Researcher: The target is an IS110 family transposase from Hungatella xylanolytica: MKEKNRLPLNAFFVGIDIASRIHVISALDFNQQFFIKMKPVENTQEGAVLLESLIVDVLTANHQFKYVVIGMESTGFYGVHLANFLSSSELLTPFSVRVYCLNPKEVKKLQEILQ

The starting binder is a nanobody: QVQLVESGGGLVQAGGSLRLSCAASRSIISLYILGWYRQAPGKQRELVADIYLSGLTNYADSVKGRFTIARDNAKNTAYLQMNSLKPEDTAVYYCNAQPLRPSSDDLWGQGTQVTVSS

Co-folded model of the target and the binder:
Amino acid sequence: MKEKNRLPLNAFFVGIDIASRIHVISALDFNQQFFIKMKPVENTQEGAVLLESLIVDVLTANHQFKYVVIGMESTGFYGVHLANFLSSSELLTPFSVRVYCLNPKEVKKLQEILQ
Amino acid sequence: QVQLVESGGGLVQAGGSLRLSCAASRSIISLYILGWYRQAPGKQRELVADIYLSGLTNYADSVKGRFTIARDNAKNTAYLQMNSLKPEDTAVYYCNAQPLRPSSDDLWGQGTQVTVSS
Repeated sequence: MKEKNRLPLNAFFVGIDIASRIHVISALDFNQQFFIKMKPVENTQEGAVLLESLIVDVLTANHQFKYVVIGMESTGFYGVHLANFLSSSELLTPFSVRVYCLNPKEVKKLQEILQ
Repeated sequence: QVQLVESGGGLVQAGGSLRLSCAASRSIISLYILGWYRQAPGKQRELVADIYLSGLTNYADSVKGRFTIARDNAKNTAYLQMNSLKPEDTAVYYCNAQPLRPSSDDLWGQGTQVTVSS
């Protein structure tokens, strides 16, 4: 999922490190310029709404983005509500939002295949 | 270069109200998430409230229901209405603007003192 040639140049990439209480968010463009750096959000509905608003604010301020790609690394059920919330977001629908949920086995297996 | 200037701080009795203002020197605050932070002596600077471009607001638990943040993009100004003030609210209050474009640092005001007497 991290190979340059698999995603369009006008995609906004959001990476989420999922944990039981606090998720950590980073986001960048194709050139790996960071728009969001290691921002914590709580694993609550309020935290999900704040994250959605942050993503939308960045997209509003940066008109080059047409697509949003969200990757989450999770080892259980802690990220399911956030993944469902973001996948169904009416605010992100115009950007053809795609949410990918990977566990450590899937990340490791994917890395071995791509190398 | 955008500069942020706070005003409206001062001394107030517990239970009273203050309204802080943060004026930006240029009309570009629509590219920033605006916020208020505070720092009491011997403590770390903490977020009090911020406001997104969408108008969504976020508050520290200790101020919910008492403080209200607002932005007026036409006047390049952010406001913090502080009601039901407590001695624990005593701090230097800083205006902050968080950039939504890459390669830019947060903007900070110089701070305004708020002192709440019992």

How does it sit on the target?

Modeller: All structures and binding outcomes here are computed, not measured. Numbering runs sequentially along each chain, without an antibody scheme.

The nanobody lies mainly against a target helix. In CDR2, Tyr52 rests on the target's Leu50, Ser53, Leu54 and Asp57, flanked by binder residues Leu53, Leu56 and Asn58. In CDR3, Leu100 and Arg101 meet the end of that helix around target Ala61, while Pro102 reaches the target's loop residues Gln33 and Phe35.

Researcher: What does L100Y do?

Modeller: Leu100 nestles against target Asp57, Val58 and Ala61, with a backbone hydrogen bond to Asn62. The variant ranks far worse than the starting design, our incumbent. It cannot be placed reliably on the target, so its contacts are unknown. Tyrosine may be too bulky for a spot that suits leucine.

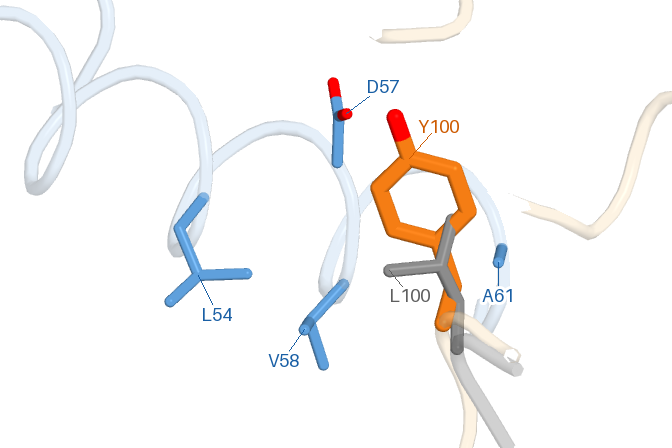
L100Y is overlaid on the earlier pose, with the old side chain gray, the new one orange, and target Leu54, Asp57, Val58 and Ala61 blue. Each close-up shows one of several predicted models, with close polar atoms joined by dashes; the discussion ignores those that don't recur across predictions.

Researcher: What about L53F/L56F in CDR2?

Modeller: Leu53 touches target Asp57 and makes a backbone hydrogen bond to it, while Leu56 covers target Val49 and Leu50. The pair is predicted to be strongly deleterious, and no dependable binding geometry emerges. Both positions stay hydrophobic, so ring size or shape may be the difficulty at either one.

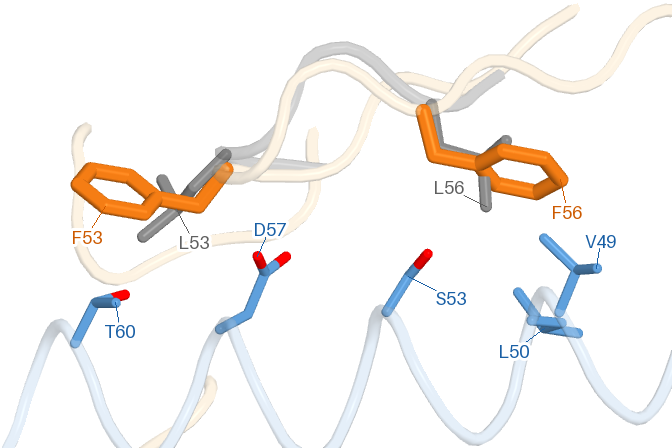
L53F/L56F is shown with target Val49, Leu50, Ser53, Asp57 and Thr60.

Researcher: How does Y52H/L53I fare?

Modeller: Tyr52 spans the target helix from Leu50 to Asp57, where binder Leu53 joins it. This variant underperforms badly in silico, and its placement is uncertain. The smaller, more polar histidine might cover the target's leucines poorly, though isoleucine's branching near the backbone could also disturb the loop.

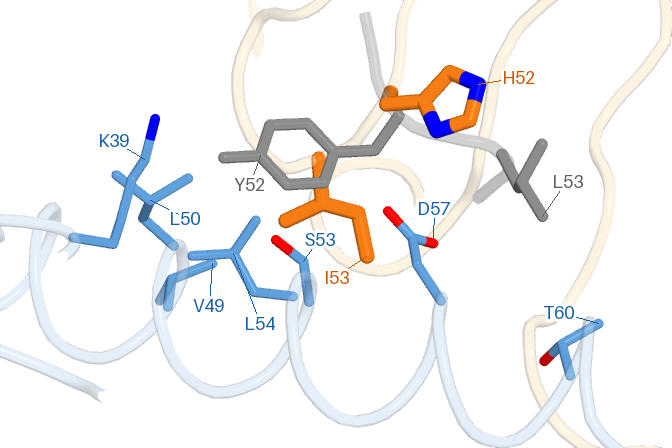
Y52H/L53I appears beside target Leu50, Ser53, Leu54, Asp57 and Thr60.

Researcher: And S54H/R101I?

Modeller: Binder Ser54 only grazes target Ser53 and Asp57, and Arg101 hydrogen-bonds to the backbone of target Ala61. The variant is predicted to bind far worse, with no trustworthy pose. Histidine may crowd the helix, and isoleucine's side chain cannot donate a hydrogen bond, but the two effects cannot be separated.

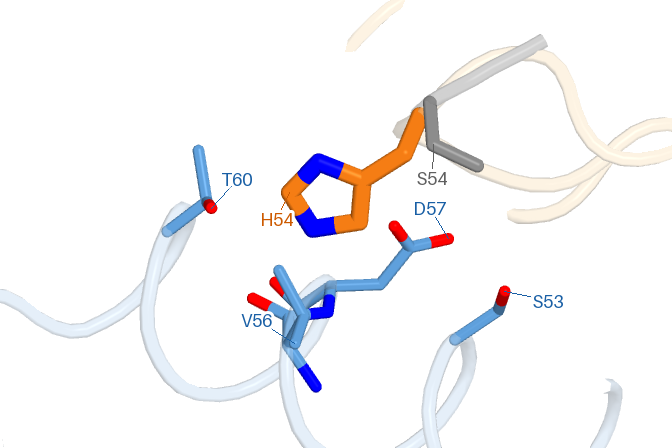
S54H is laid onto the earlier pose near target Ser53, Val56, Asp57 and Thr60.

Researcher: What happens with L100Q?

Modeller: This replaces the leucine lying against target Asp57, Val58 and Ala61. It ranks far below the incumbent and finds no convincing position on the target. Glutamine is near leucine in size but polar. Together with the tyrosine result, that suggests the site favors a compact, nonpolar side chain.

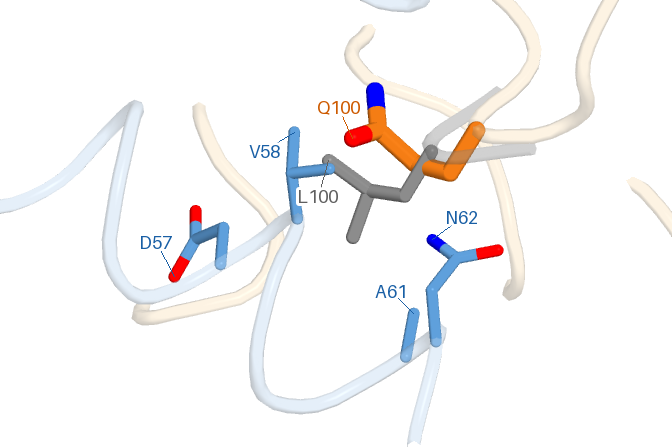
L100Q is shown with target Asp57, Val58, Ala61 and Asn62.

Researcher: What about Y52H/S103R?

Modeller: Tyr52 covers target Leu50, Ser53, Leu54 and Asp57, whereas Ser103 in CDR3 has no persistent contact. The combination is predicted to be strongly deleterious and leaves the pose unresolved. Both variants containing His52 fare badly, which casts suspicion on histidine, although neither tests it alone.

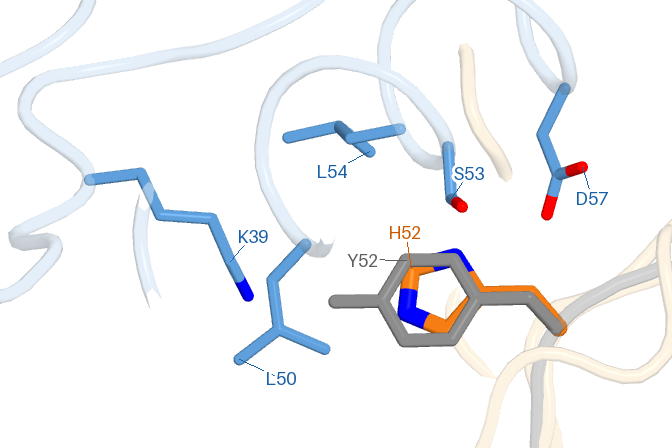
Y52H is overlaid on the earlier pose beside target Lys39, Leu50, Ser53, Leu54 and Asp57.

Researcher: How does L53Y/L56V compare?

Modeller: The binder's Leu53 sits against target Asp57, and its Leu56 against target Val49 and Leu50. The variant ranks far worse, so the starting design remains the incumbent. One side chain grows while the other shrinks, and without a reliable complex, contacts cannot tell us which matters.

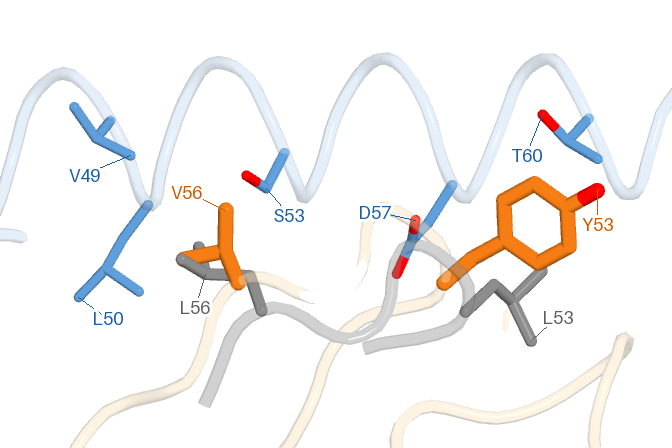
L53Y/L56V appears with target Val49, Leu50, Ser53, Asp57 and Thr60.

Researcher: And Y52F/N58D?

Modeller: Tyr52 lies along the helix and shares target Leu50 with binder Asn58. This pair is predicted to bind worse. Phe52 and Asp58 keep the same neighbors, and the binder's Asp50 gains a salt bridge to target Lys39, so the contacts do not explain the decline. Losing the hydroxyl or putting a charge beside target Leu50 could be responsible.

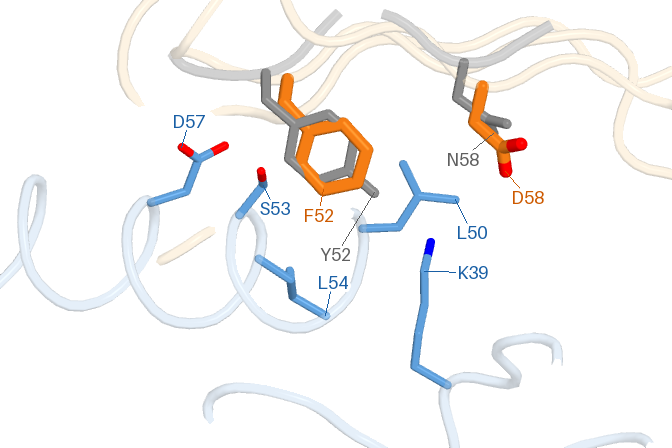
Y52F/N58D is shown with target Lys39, Leu50, Ser53, Leu54 and Asp57.

Researcher: What does L56V/S103G do?

Modeller: Leu56 touches target Val49 and Leu50, and Ser103 has no lasting partner. The variant outperforms the starting design in silico and becomes the incumbent, carrying both replacements forward. The binder's new Val56 rests against target Ser53, while Gly103 remains unengaged. A shorter side chain may seat CDR2 better, or glycine may relax CDR3. Valine's presence here also suggests that Tyr53 is the likelier problem in L53Y/L56V.

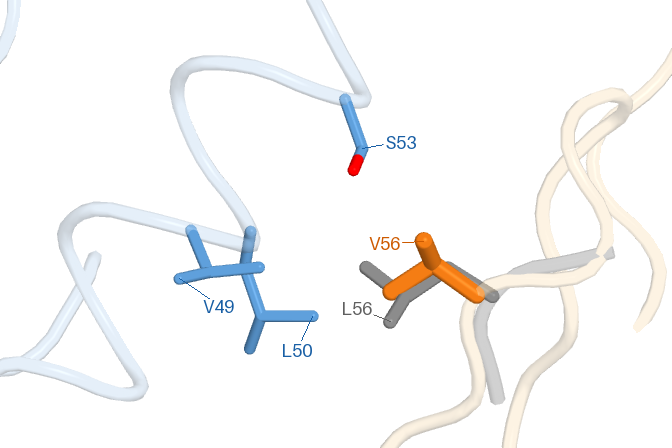
L56V appears beside target Val49, Leu50 and Ser53.

Researcher: What about I28D/P99A on that background?

Modeller: Neither Ile28 in CDR1 nor Pro99 in CDR3 consistently touches the target. The pair is predicted to be beneficial, and both replacements join the incumbent. The new residues make no steady contact either, but Arg101 now leans on target Ala61, while Leu100 loses target Val58. Removing proline might let CDR3 settle differently, though the contacts offer no direct explanation and Asp28 could contribute.

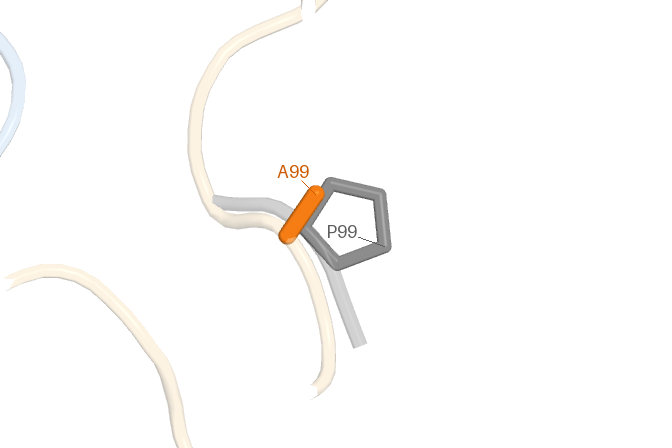
P99A is shown with no target residue close enough to draw.

Researcher: How does L53H/R101W fare?

Modeller: In the incumbent, Leu53 contacts target Asp57 and Thr60, and Arg101 both touches target Ala61 and hydrogen-bonds to its backbone. The variant ranks far worse. His53 keeps the Asp57 contact and backbone bond but loses Thr60, and Trp101 merely brushes target Phe35 and Asn62. Leu100 regains target Val58 but loses Ala61. A poorer fit at the end of the helix is a plausible cause.

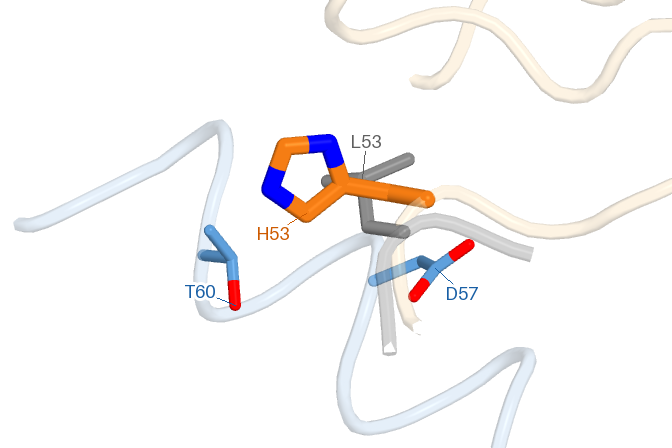
L53H is shown beside target Asp57 and Thr60.

Researcher: And V56L/A99P, which restores two starting residues?

Modeller: Binder Val56 now only skims target Val49, Leu50 and Ser53, and Ala99 has no regular contact. The variant underperforms the incumbent in silico. Leu56 again covers target Val49 and Leu50, and Pro99 stays unengaged. Leu100 recovers target Val58, while Arg101 stops leaning on target Ala61. At least one of the binder's Val56 and Ala99 therefore seems useful, and both stay.

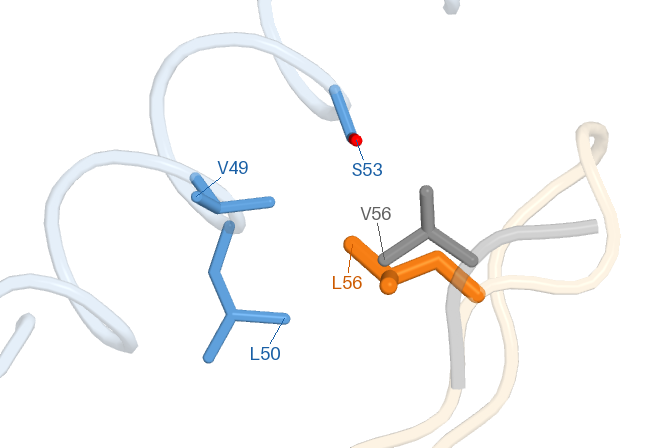
V56L appears with target Val49, Leu50 and Ser53.

Researcher: What happens with V56A/L100K?

Modeller: Binder Val56 lightly touches the helix, while Leu100 lies against target Asp57 and Ala61 and makes its backbone bond to Asn62. The variant is predicted to bind far worse, and no reliable arrangement emerges. Lysine might seem a partner for Asp57, but the result fits a preference for nonpolar leucine here. Alanine may add its own cost.

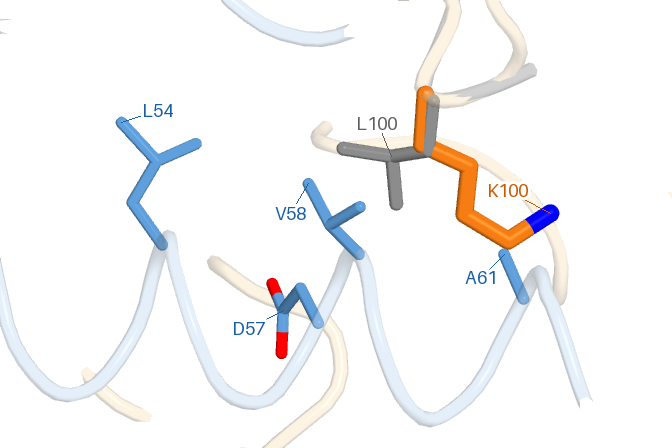
L100K is laid onto the earlier pose near target Leu54, Asp57, Val58 and Ala61.

Researcher: What does S54T do?

Modeller: Binder Ser54 makes only glancing contact with target Ser53 and Asp57. The variant ranks better and becomes the incumbent. Thr54 hydrogen-bonds to target Ser53, fits against the target's Ser53 and Val56, and makes a backbone hydrogen bond to Asp57. Elsewhere, binder Val56 gains target Val49 and Leu100 regains target Val58, although binder Gln98 loses a hydrogen bond to target Lys39.

This replacement comes alone, so it earns the credit. Threonine keeps serine's hydroxyl and adds a methyl group, which probably fills space against the helix and helps orient that hydroxyl.

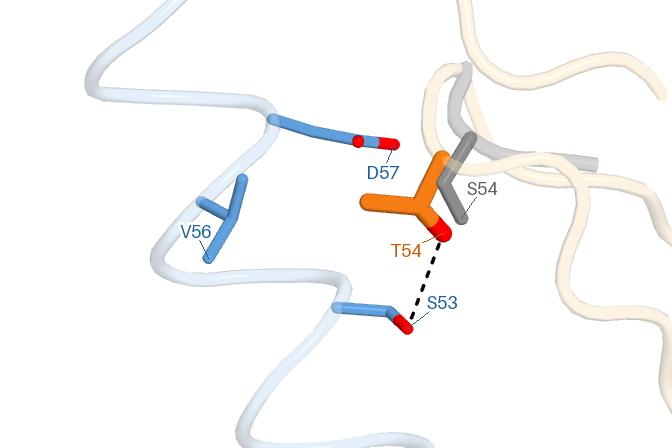
S54T is shown with target Ser53, Val56 and Asp57.

Researcher: How does L53Y/P102Q compare?

Modeller: Leu53 contacts target Asp57 and Thr60, and Pro102 lies against target Gln33 and Phe35. The pair is predicted to be strongly deleterious. Gln102 keeps those loop contacts, adding a hydrogen bond to target Gln33 and a backbone bond to Asn62. However, Tyr53 retains only its backbone bond to target Asp57, Thr54 loses its own bond to that residue, and Leu100 loses target Ala61. The added bonds apparently cannot offset a poorer fit along the helix or the loss of proline's rigidity.

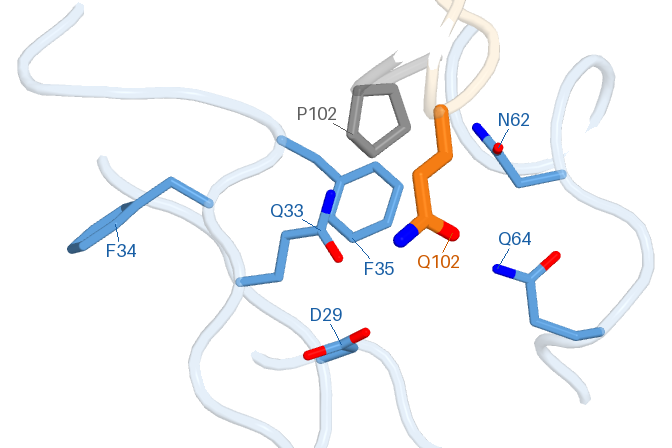
P102Q appears among target Gln33, Phe34, Phe35 and Asn62.

Researcher: And Y52M/V56N?

Modeller: Tyr52 covers target Leu50, Ser53, Leu54 and Asp57, and binder Val56 meets target Val49 and Ser53. The variant ranks far below the incumbent, with a pose too uncertain to interpret. Methionine lacks the flat ring, and asparagine brings a polar amide near target Val49, so either could undermine the fit.

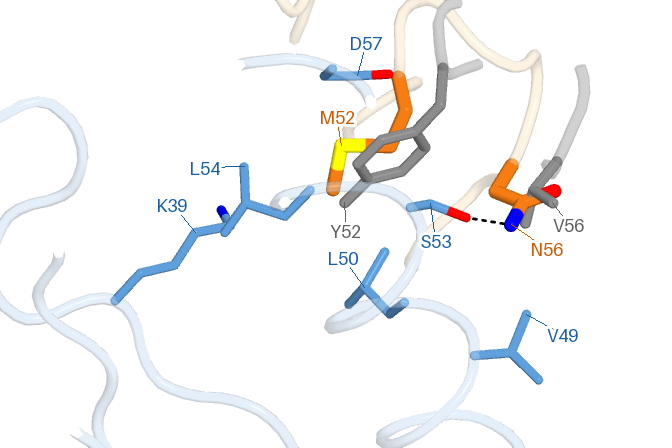
Y52M/V56N is shown with target Val49, Leu50, Ser53, Leu54 and Asp57.

Researcher: Which design is best overall?

Modeller: The one carrying I28D/S54T/L56V/P99A/S103G ranks far better than the start and has a confidently predicted interface. Its sequence is: QVQLVESGGGLVQAGGSLRLSCAASRSDISLYILGWYRQAPGKQRELVADIYLTGVTNYADSVKGRFTIARDNAKNTAYLQMNSLKPEDTAVYYCNAQALRPGSDDLWGQGTQVTVSS

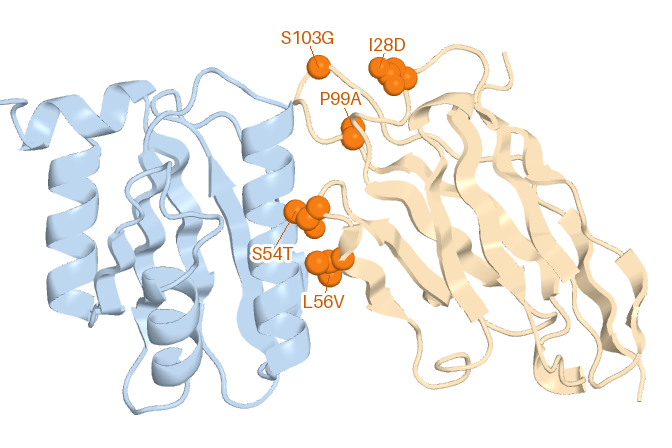
The whole final complex shows the target in pale blue and the binder in pale orange, with side chains that differ from the start as orange spheres.

Researcher: What does this target want from a binder?

Modeller: The predictions favor a close fit along the target helix from Val49 to Ala61. In the binder's CDR2, that means aromatic Tyr52 across the target's leucines, aliphatic Leu53 against target Asp57 and Thr60, and small, hydroxyl-bearing Thr54 bonding to target Ser53. The binder's compact Val56 and neutral Asn58 complete that patch. In CDR3, they favor nonpolar Leu100 near the helix end, Arg101 against target Ala61, and Pro102 against target Gln33 and Phe35. The binder's Asp28, Ala99 and Gly103 accompany improvements without steady contacts, and their individual value is unresolved.

The predictions argue against tyrosine or glutamine at binder position 100. With less certainty, because the replacements come in pairs, they also disfavor lysine there, rings at 53, and giving up Tyr52 or Arg101. An extra hydrogen bond or salt bridge does not guarantee better predicted binding, and at the interface the favored changes are small ones that preserve the fit against the helix.